# A nanobody against a MaoC family dehydratase

The starting design is a 117-residue nanobody that sits on a stretch of short helices and loops in a MaoC family dehydratase from Alphaproteobacteria. All the structures and outcomes here come from computational prediction, not from experiment.

Target sequence: MSEWELIDEDRTRAYADLTDDHNPLHLDNEFARETPLGRTIAHGTVTLAQVMRLLERSLGAEAVARGELRVRFQAPVYVGTRVRAVLQAAEMPDMPLSVAVECEDGRTTLSGTFIPEARS

Starting nanobody: QVQLVESGGGLVQPGGSLRLSCAASRSPLTGYSSGWYRQAPGKERESVASHLTPTLNAYADSVKGRFTISRDNAKNTVYLQMNSLKPEDTAVYYCTTTNLKTRERSWGQGTQVTVSS

Co-folded model of the target and the binder:
Amino acid sequence: MSEWELIDEDRTRAYADLTDDHNPLHLDNEFARETPLGRTIAHGTVTLAQVMRLLERSLGAEAVARGELRVRFQAPVYVGTRVRAVLQAAEMPDMPLSVAVECEDGRTTLSGTFIPEARS
Amino acid sequence: QVQLVESGGGLVQPGGSLRLSCAASRSPLTGYSSGWYRQAPGKERESVASHLTPTLNAYADSVKGRFTISRDNAKNTVYLQMNSLKPEDTAVYYCTTTNLKTRERSWGQGTQVTVSS
């Protein structure tokens, strides 16, 4: 598991500058209030980055580079929410690994599979 | 400024289906967030469905699983497929767009949907 990370407005503002993705869905509370979501949400790449960091810490950068990560975004991450990446331990080194990002309230926002040696 | 024209409203029995269309002109929709609002008599206008990014649609809890928003960029048109309609879905439905850079908003004139026996 990763540490719990707070996804706050400073984080989304910094991410917008880094990625040049200034969609008001991530940054503007009044815009977001008018959508069915009702609140601003993090960029999807925020949770993907958490998974990538956890995989690199767990397997090493070389192993990650040789594998393939497939993900599905299940739910948005609202700004102001704590999230963490989760990695299911594999019984065998060549078996696919389950990954997820979960919110502190128990919802899963991203799920996926890391396939070792898929690119070797 | 984008111009929006809704169509597809009408009278339908409970359990029925309708497909609303919102044809846009004067600008491509690719720089916009698009959505559908509705307003029933005596109620506040509410957001029903939004196409927020190319990969993210959002829905009001009251319509999840029954309504589907979609966008066809080649036809410059936003759709709302409404299934399993209920009397409480009776409202004027408005198409709306928001320019993602300027936040300028445009509205259609609305189309009436009536769900009744």

Residues are numbered sequentially along each chain, not by an antibody scheme.

CDR2 lies across a mostly hydrophobic surface, with Leu52 against the target's Leu25, Thr35 and Leu37, and Ala58 against Pro36 and Leu37. Ser50 and the framework's Ser47 also meet that proline, while framework Tyr37 hydrogen-bonds to the backbone of target Glu34. Ser33 in CDR1 and Thr98 in CDR3 share the target's Phe31. Further along CDR3, Leu100 rests on target Asn23 and Pro24, Arg103 lies against Pro24 and forms a salt bridge with Asp28, and Arg105 forms another with Glu34.

Each mutant carries substitutions in the nanobody and is compared with the parent sequence, the best design up to that point.

## 1. Position 50

Ser50Ala is predicted to stabilize the complex. Both side chains pack against the target's Pro36, so this CDR2 contact simply loses a hydroxyl. A proline ring offers that hydroxyl no hydrogen-bonding partner, and a plain methyl probably suits it better. This mutant becomes the parent sequence.

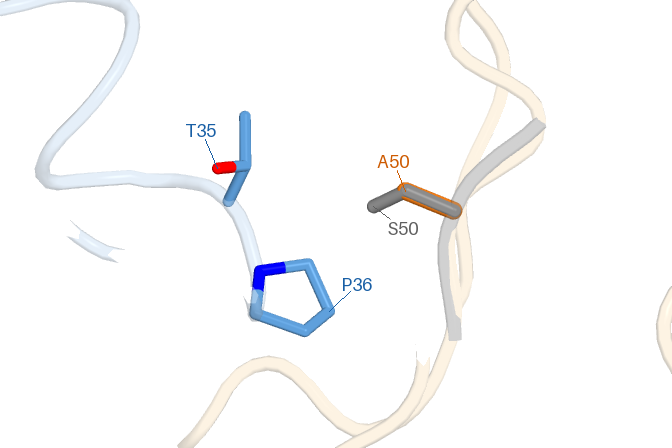
Ser50Ala beside target Thr35 and Pro36, with the old side chain gray, the new one orange and the target's residues blue. Each close-up shows one of several predicted models, with close polar atoms joined by dashes; the description keeps to bonds found in a majority of the models.

## 2. Positions 50, 56, 58 and 103

Ala50Ile, Leu56Tyr, Ala58Glu and Arg103His together rank far worse, and the model cannot place the nanobody reliably. In the parent, both alanines sit against target Pro36, Leu56 grazes Leu25, Leu37 and Ile41, and Arg103 pairs with Asp28. Three larger side chains may crowd CDR2, and a mostly neutral histidine is a weak partner for aspartate, but these effects cannot be separated.

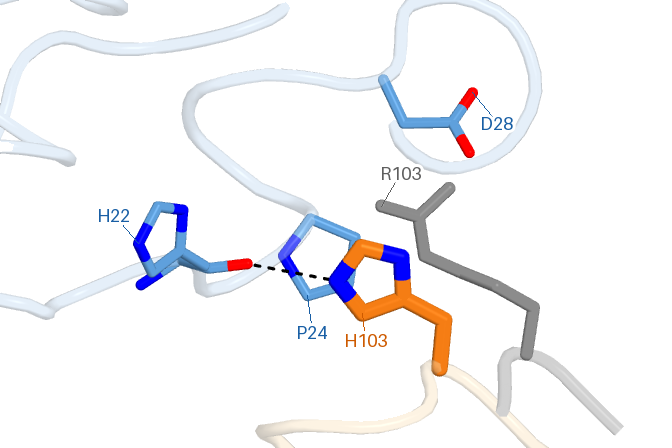
Arg103His with target His22, Pro24 and Asp28.

## 3. Positions 99 and 103

The pair Asn99His and Arg103Lys is predicted to be harmless, ranking about level with the parent. Neither residue at 99 makes a lasting contact. Lys103 gives up the arginine's packing on target Pro24 but keeps the salt bridge to Asp28, suggesting that either cation can serve here. The parent sequence stays as it is.

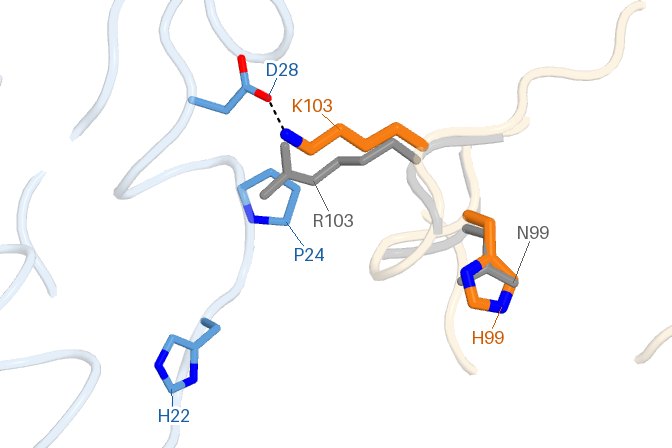
Arg103Lys and Asn99His, shown with target His22, Pro24 and Asp28.

## 4. Positions 52 and 98

With Leu52Lys and Thr98Ser, the nanobody is a far poorer predicted binder. No dependable pose emerges. Lysine would bring a charge to where leucine nestles among target Leu25, Thr35 and Leu37, and serine removes a methyl from a residue touching Phe31. Burying the charge seems the greater cost, though it is not tested alone.

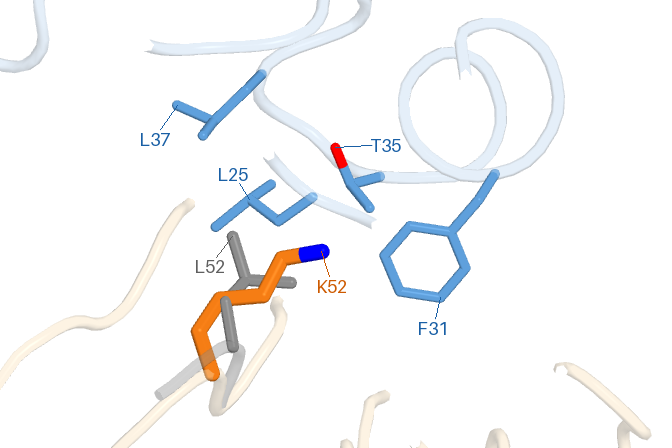
Leu52Lys laid onto the parent's pose, with target Leu25, Phe31, Thr35 and Leu37.

## 5. Positions 52, 56, 59 and 100

Combining Leu52Val, Leu56Ala, Tyr59Val and Leu100Thr gives a predicted loss. The nanobody shifts, and Val52 meets target Leu25 and Ile41 but no longer Thr35 or Leu37. Thr100 leaves Pro24 and makes backbone hydrogen bonds to His22 and Asn23, while positions 56 and 59 remain marginal.

The nanobody's Ser33 and Thr55 gain hydrogen bonds to target Asn23 and the Phe73 backbone, respectively. These apparently do not repay losing the Tyr37 hydrogen bond and the packing of Ser47 and Ala50 on target Pro36.

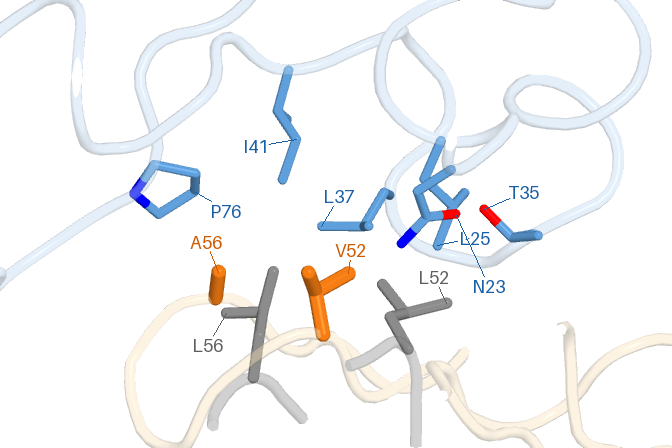
Leu52Val and Leu56Ala with target Asn23, Leu25, Thr35, Leu37, Ile41 and Pro76.

## 6. Positions 52 and 59

Leu52Glu with Tyr59Met is predicted to be very harmful, leaving the docking uncertain. Tyr59 only brushes the target's Pro36, so suspicion falls mainly on position 52. A carboxylate is costly to strip of water, and the target's Leu25 and Leu37 offer it nothing in return.

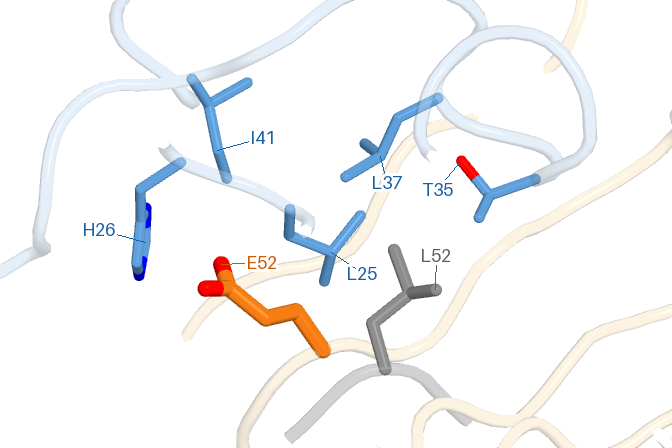
Leu52Glu with target Leu25, His26, Thr35, Leu37 and Ile41.

## 7. Positions 33, 53, 59 and 103

Ser33Ala, Thr53Ser, Tyr59Val and Arg103Lys make a better predicted binder. Ala33 packs on target Phe31, which serine only skims in the parent. Ser53 and Val59 stay at the fringes, near target Asn23 and Pro36, and Lys103 releases Pro24 while holding the bridge to Asp28.

Elsewhere, Ser47 picks up target Thr35, Leu100 reaches Phe31, and the Leu52 backbone hydrogen-bonds to Asn23. A methyl against the aromatic ring may let the nanobody settle more snugly, but the credit belongs to the group. All four substitutions enter the parent sequence.

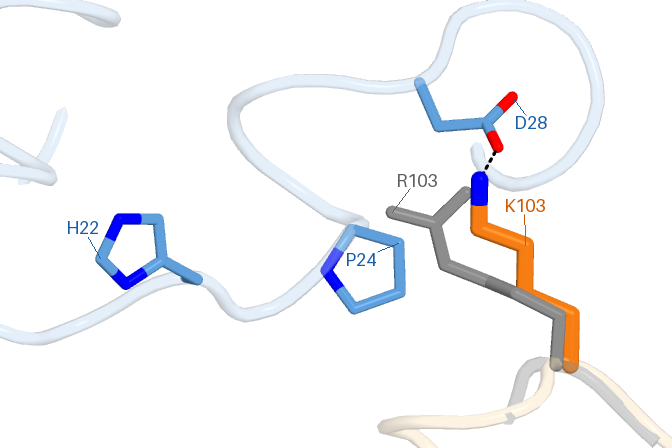
Arg103Lys beside target His22, Pro24 and Asp28.

## 8. Position 100

On its own, Leu100His is predicted to destabilize the complex severely. Histidine still meets target Asn23 and Pro24 but loses Phe31, and the nanobody's Ser47 lets go of target Thr35. As a single substitution, this shows that position 100 matters. The flat, polar ring probably cannot fill the space between proline and phenylalanine as leucine does.

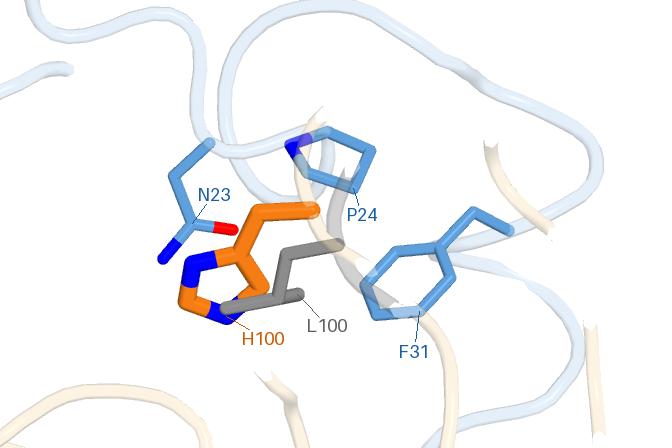
Leu100His with target Asn23, Pro24 and Phe31.

## 9. Positions 33, 59, 98 and 100

The mutant carrying Ala33Met, Val59Tyr, Thr98Gly and Leu100Met ranks much worse. Met33 touches target Thr35 as well as Phe31, and position 59 stays peripheral. However, Gly98 has no side chain to offer Phe31, and Met100 makes only glancing contact with the leucine's three partners.

Lys103 gains packing on target Pro24 and Phe31, but the Leu52 backbone hydrogen bond and the Arg105 salt bridge disappear. Hydrophobicity alone seems insufficient around the target's phenylalanine.

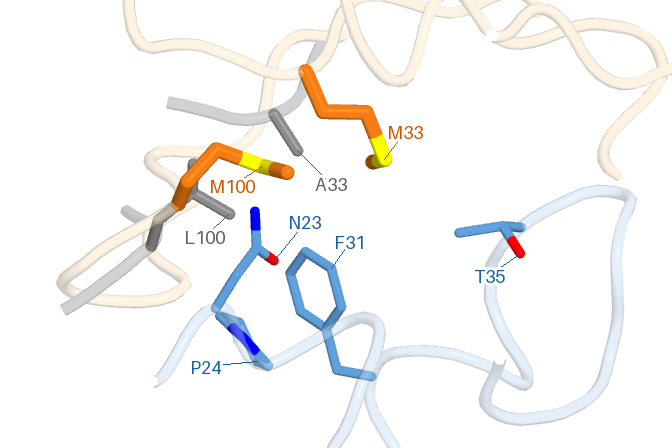
Leu100Met and Ala33Met with target Asn23, Pro24, Phe31 and Thr35.

## 10. Positions 52 and 98

A large predicted loss follows Leu52Ala and Thr98Ile. The model finds no convincing arrangement of the two chains. Alanine is probably too short to span target Leu25, Thr35 and Leu37, while isoleucine adds bulk beside Phe31. Either could contribute.

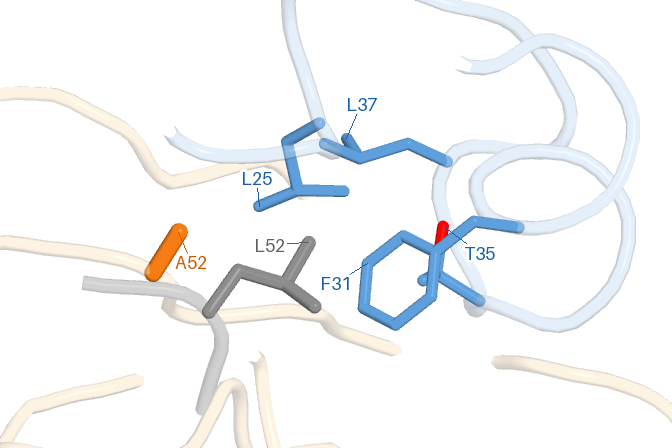
Leu52Ala with target Leu25, Phe31, Thr35 and Leu37.

## 11. Positions 50, 53, 98 and 100

Ala50Tyr, Ser53Gly, Thr98Arg and Leu100Tyr are predicted to be highly harmful as a set, and the pose cannot be trusted. Ser53 has only a light touch on target Asn23 to lose. The other three substitutions put much bulkier groups where the parent already fits against target Pro36, Phe31 and Pro24, so crowding is a reasonable guess.

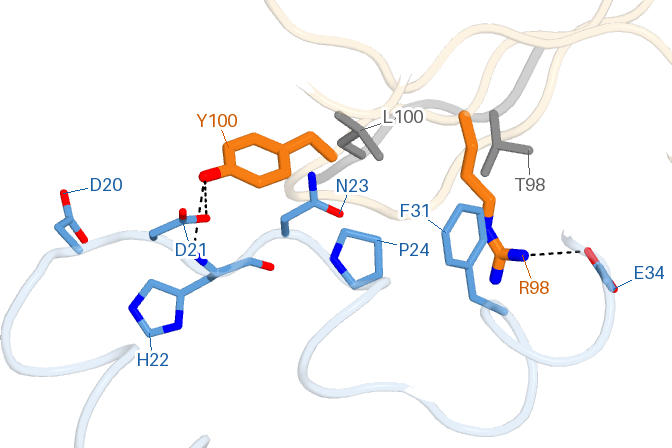
Leu100Tyr and Thr98Arg with target Asp20, Asp21, His22, Asn23, Pro24, Phe31 and Glu34.

## 12. Positions 34, 50, 59 and 100

Ser34Thr, Ala50Ser, Val59Tyr and Leu100Tyr yield a much poorer predicted binder, with no well-defined placement. The nanobody's Ser34 has no regular partner on the target, and Ser50 and Tyr59 are both compatible with docking in the starting design. That makes Tyr100 the leading suspect, as its ring may not fit among target Asn23, Pro24 and Phe31.

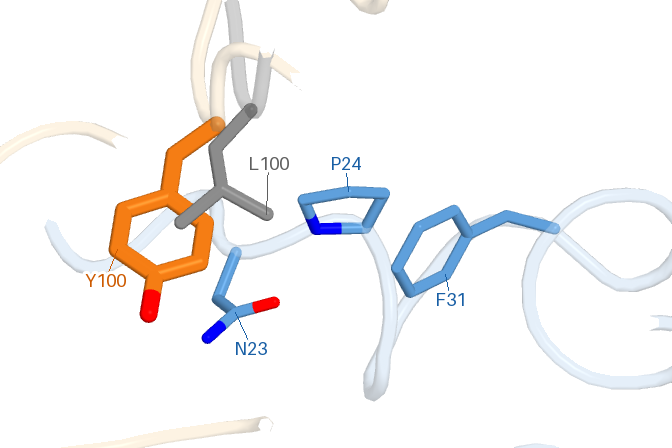
Leu100Tyr beside target Asn23, Pro24 and Phe31.

## 13. Positions 58 and 100

Together, Ala58Gln and Leu100Asn rank far below the parent. The docking is unresolved. Both substitutions put an amide into largely nonpolar packing, one against target Pro36 and Leu37, the other against Pro24 and Phe31. Asparagine resembles leucine in shape, so polarity is a plausible problem, though glutamine's length could also matter.

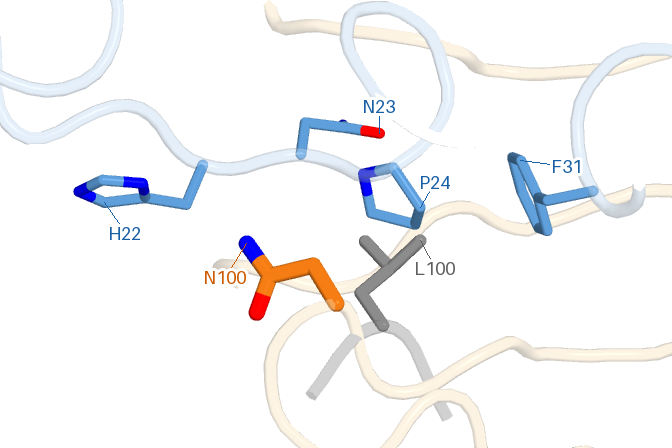
Leu100Asn with target His22, Asn23, Pro24 and Phe31.

## 14. Positions 52 and 100

Leu52Asp and Leu100Thr are predicted to destabilize the complex strongly. The nanobody adopts a different pose, in which Asp52 keeps target Leu25 and hydrogen-bonds to His26, but lies near the like-charged Asp21. Thr100 touches target His22, Asn23 and Pro24 and misses Phe31.

Ala50 slides from target Pro36 to Thr35, Ala33 leaves Phe31, and the Tyr37 hydrogen bond breaks. New packing of Leu56 on target Ala75 and Pro76 appears to be poor compensation.

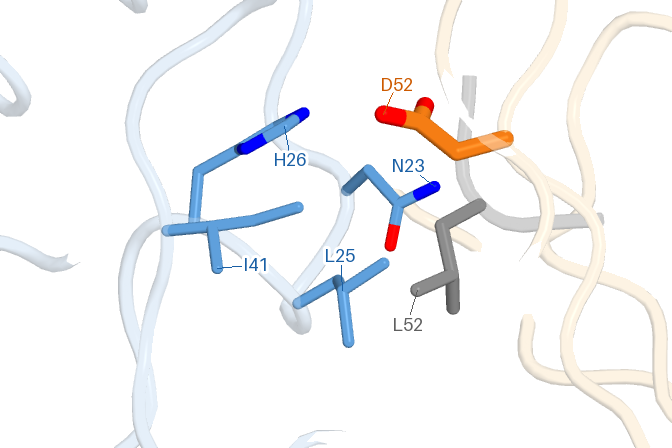
Leu52Asp with target Asn23, Leu25, His26 and Ile41, the parent laid onto the new pose.

## 15. Positions 33, 59, 98 and 100

Ala33Asn, Val59Tyr, Thr98Tyr and Leu100Lys rank worse than the parent. Asn33 keeps target Phe31 and adds a hydrogen bond to Asn23, Tyr98 covers both Pro24 and Phe31, and position 59 changes little.

Against that, Lys100 misses target Phe31, Ser47 loses Thr35, and Lys103 parts from Asp28. The tyrosine at 98 may replace some of the leucine's packing, but the new contacts seem not to offset the losses.

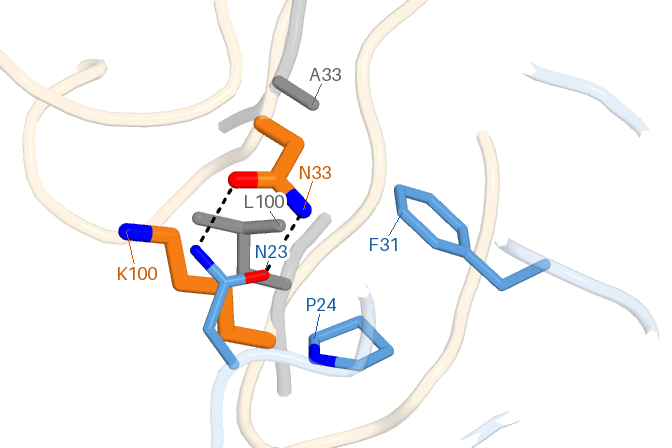
Leu100Lys and Ala33Asn with target Asn23, Pro24 and Phe31.

## 16. Positions 50 and 100

Pairing Ala50Leu with Leu100Val brings a heavy predicted loss, and no credible pose remains. Both substitutions are nonpolar, which points to size and shape. Leucine may be too large against target Pro36, and valine too short to bridge Asn23, Pro24 and Phe31.

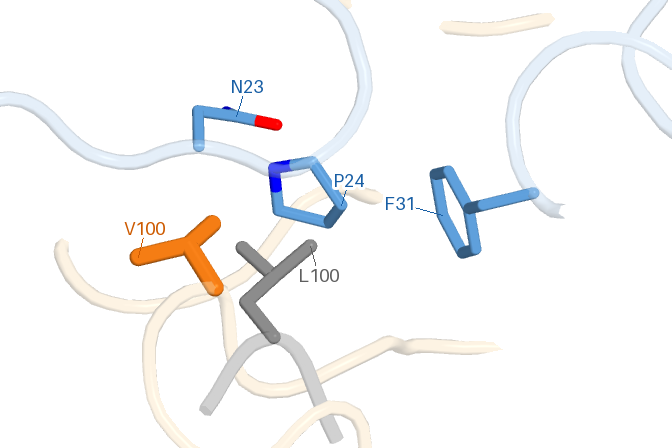
Leu100Val with target Asn23, Pro24 and Phe31.

## 17. Positions 52 and 100

Leu52Ile and Leu100Ile produce a far poorer predicted binder. Ile52 packs on target Leu25, Phe31 and Thr35, but loses Leu37 and the backbone hydrogen bond to Asn23. Ile100 retains only Pro24, although the nanobody's Leu56 gains packing on target Leu25. These isomers match leucine in size, so branching nearer the backbone probably spoils the fit at one or both sites.

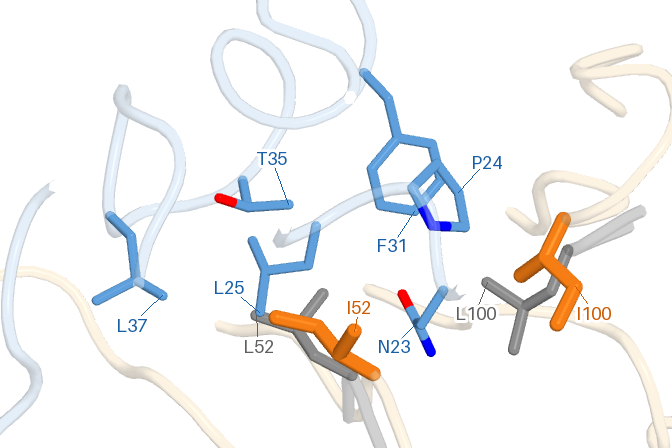
Leu52Ile and Leu100Ile with target Asn23, Pro24, Leu25, Phe31, Thr35 and Leu37.

## 18. Positions 56 and 105

Leu56Ile with Arg105Lys is predicted to be helpful. Where Leu56 only grazes target Leu25, Leu37 and Ile41, isoleucine packs properly on Leu25 and Ile41. Lys105 drops the salt bridge to target Glu34 and finds no lasting partner. Better nonpolar packing plausibly outweighs that ion pair, although neither substitution is tested alone. Both pass into the parent sequence.

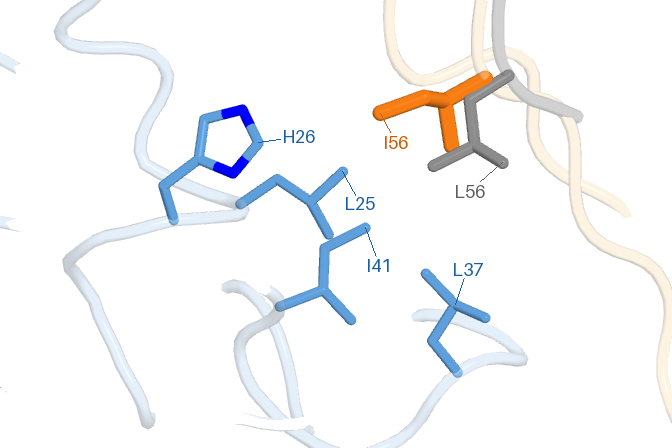
Leu56Ile with target Leu25, His26, Leu37 and Ile41.

## 19. Positions 52 and 58

Leu52Phe and Ala58Leu rank much worse. Phe52 keeps the parent's contacts with target Leu25, Phe31 and Thr35, but loses Leu37 and the backbone hydrogen bond to Asn23. Leu58 adds target Leu25 to Pro36 and Leu37, and Ser47 gains a hydrogen bond to the Glu34 backbone.

Meanwhile Ala33 loses target Phe31, Ile56 loses Leu25, and Leu100 loses Asn23. The extra bulk seems to prop neighbouring residues away from their partners.

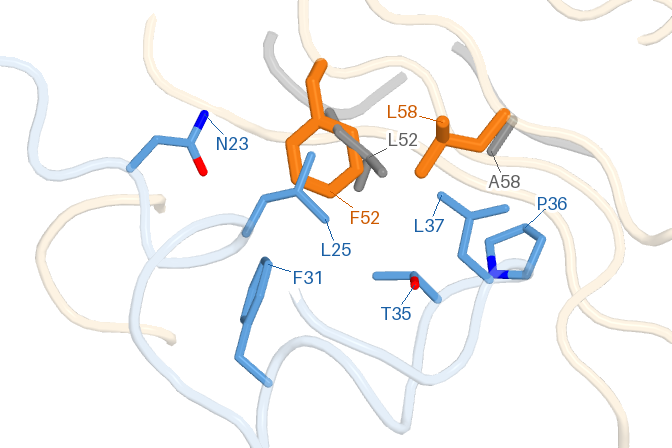
Leu52Phe and Ala58Leu with target Asn23, Leu25, Phe31, Thr35, Pro36 and Leu37.

## The best design

Mutant 18 is the best overall, carrying Ser33Ala, Ser50Ala, Thr53Ser, Leu56Ile, Tyr59Val, Arg103Lys and Arg105Lys. It is a far better predicted binder than the starting design, though confidence in its modelled interface is only moderate.

Final nanobody: QVQLVESGGGLVQPGGSLRLSCAASRSPLTGYASGWYRQAPGKERESVAAHLSPTINAVADSVKGRFTISRDNAKNTVYLQMNSLKPEDTAVYYCTTTNLKTKEKSWGQGTQVTVSS

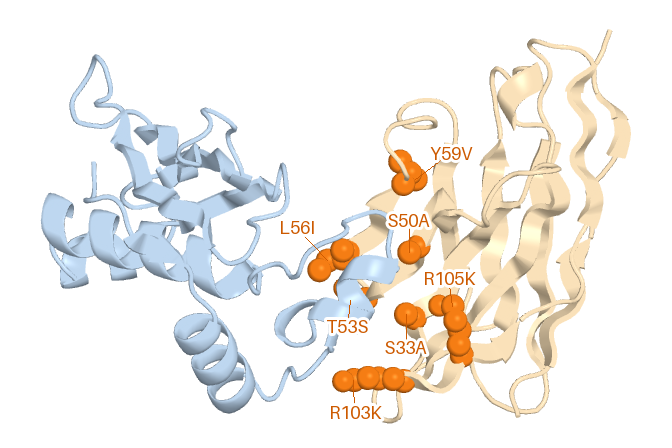
The final complex, with the target pale blue, the nanobody pale orange and the side chains that differ from the start as orange spheres.

## What this target wants from a binder

The predictions favor a closely fitted, mostly nonpolar interface built on two leucines. Leu52 covers target Leu25, Phe31, Thr35 and Leu37 while its backbone hydrogen-bonds to Asn23, and Leu100 spans Asn23, Pro24 and Phe31. Every mutant replacing either leucine ranks worse, although only Leu100His isolates the effect.

Around them, the predictions favor small side chains: alanine at 50 and 58 against target Pro36, and Ala33 and Thr98 against Phe31. Isoleucine at 56 fills out the contact with target Leu25 and Ile41. From the framework, Ser47 rests on target Thr35 and Pro36, and Tyr37 holds the Glu34 backbone. Lysine or arginine at 103 pairs with target Asp28, whereas the salt bridge from 105 appears dispensable.

The predictions argue against charge at 52, polar groups at 100, altered size or branching at either leucine, and added bulk at 50 or 58. They also disfavor trading the packing on target Phe31 and Pro36 for new hydrogen bonds elsewhere.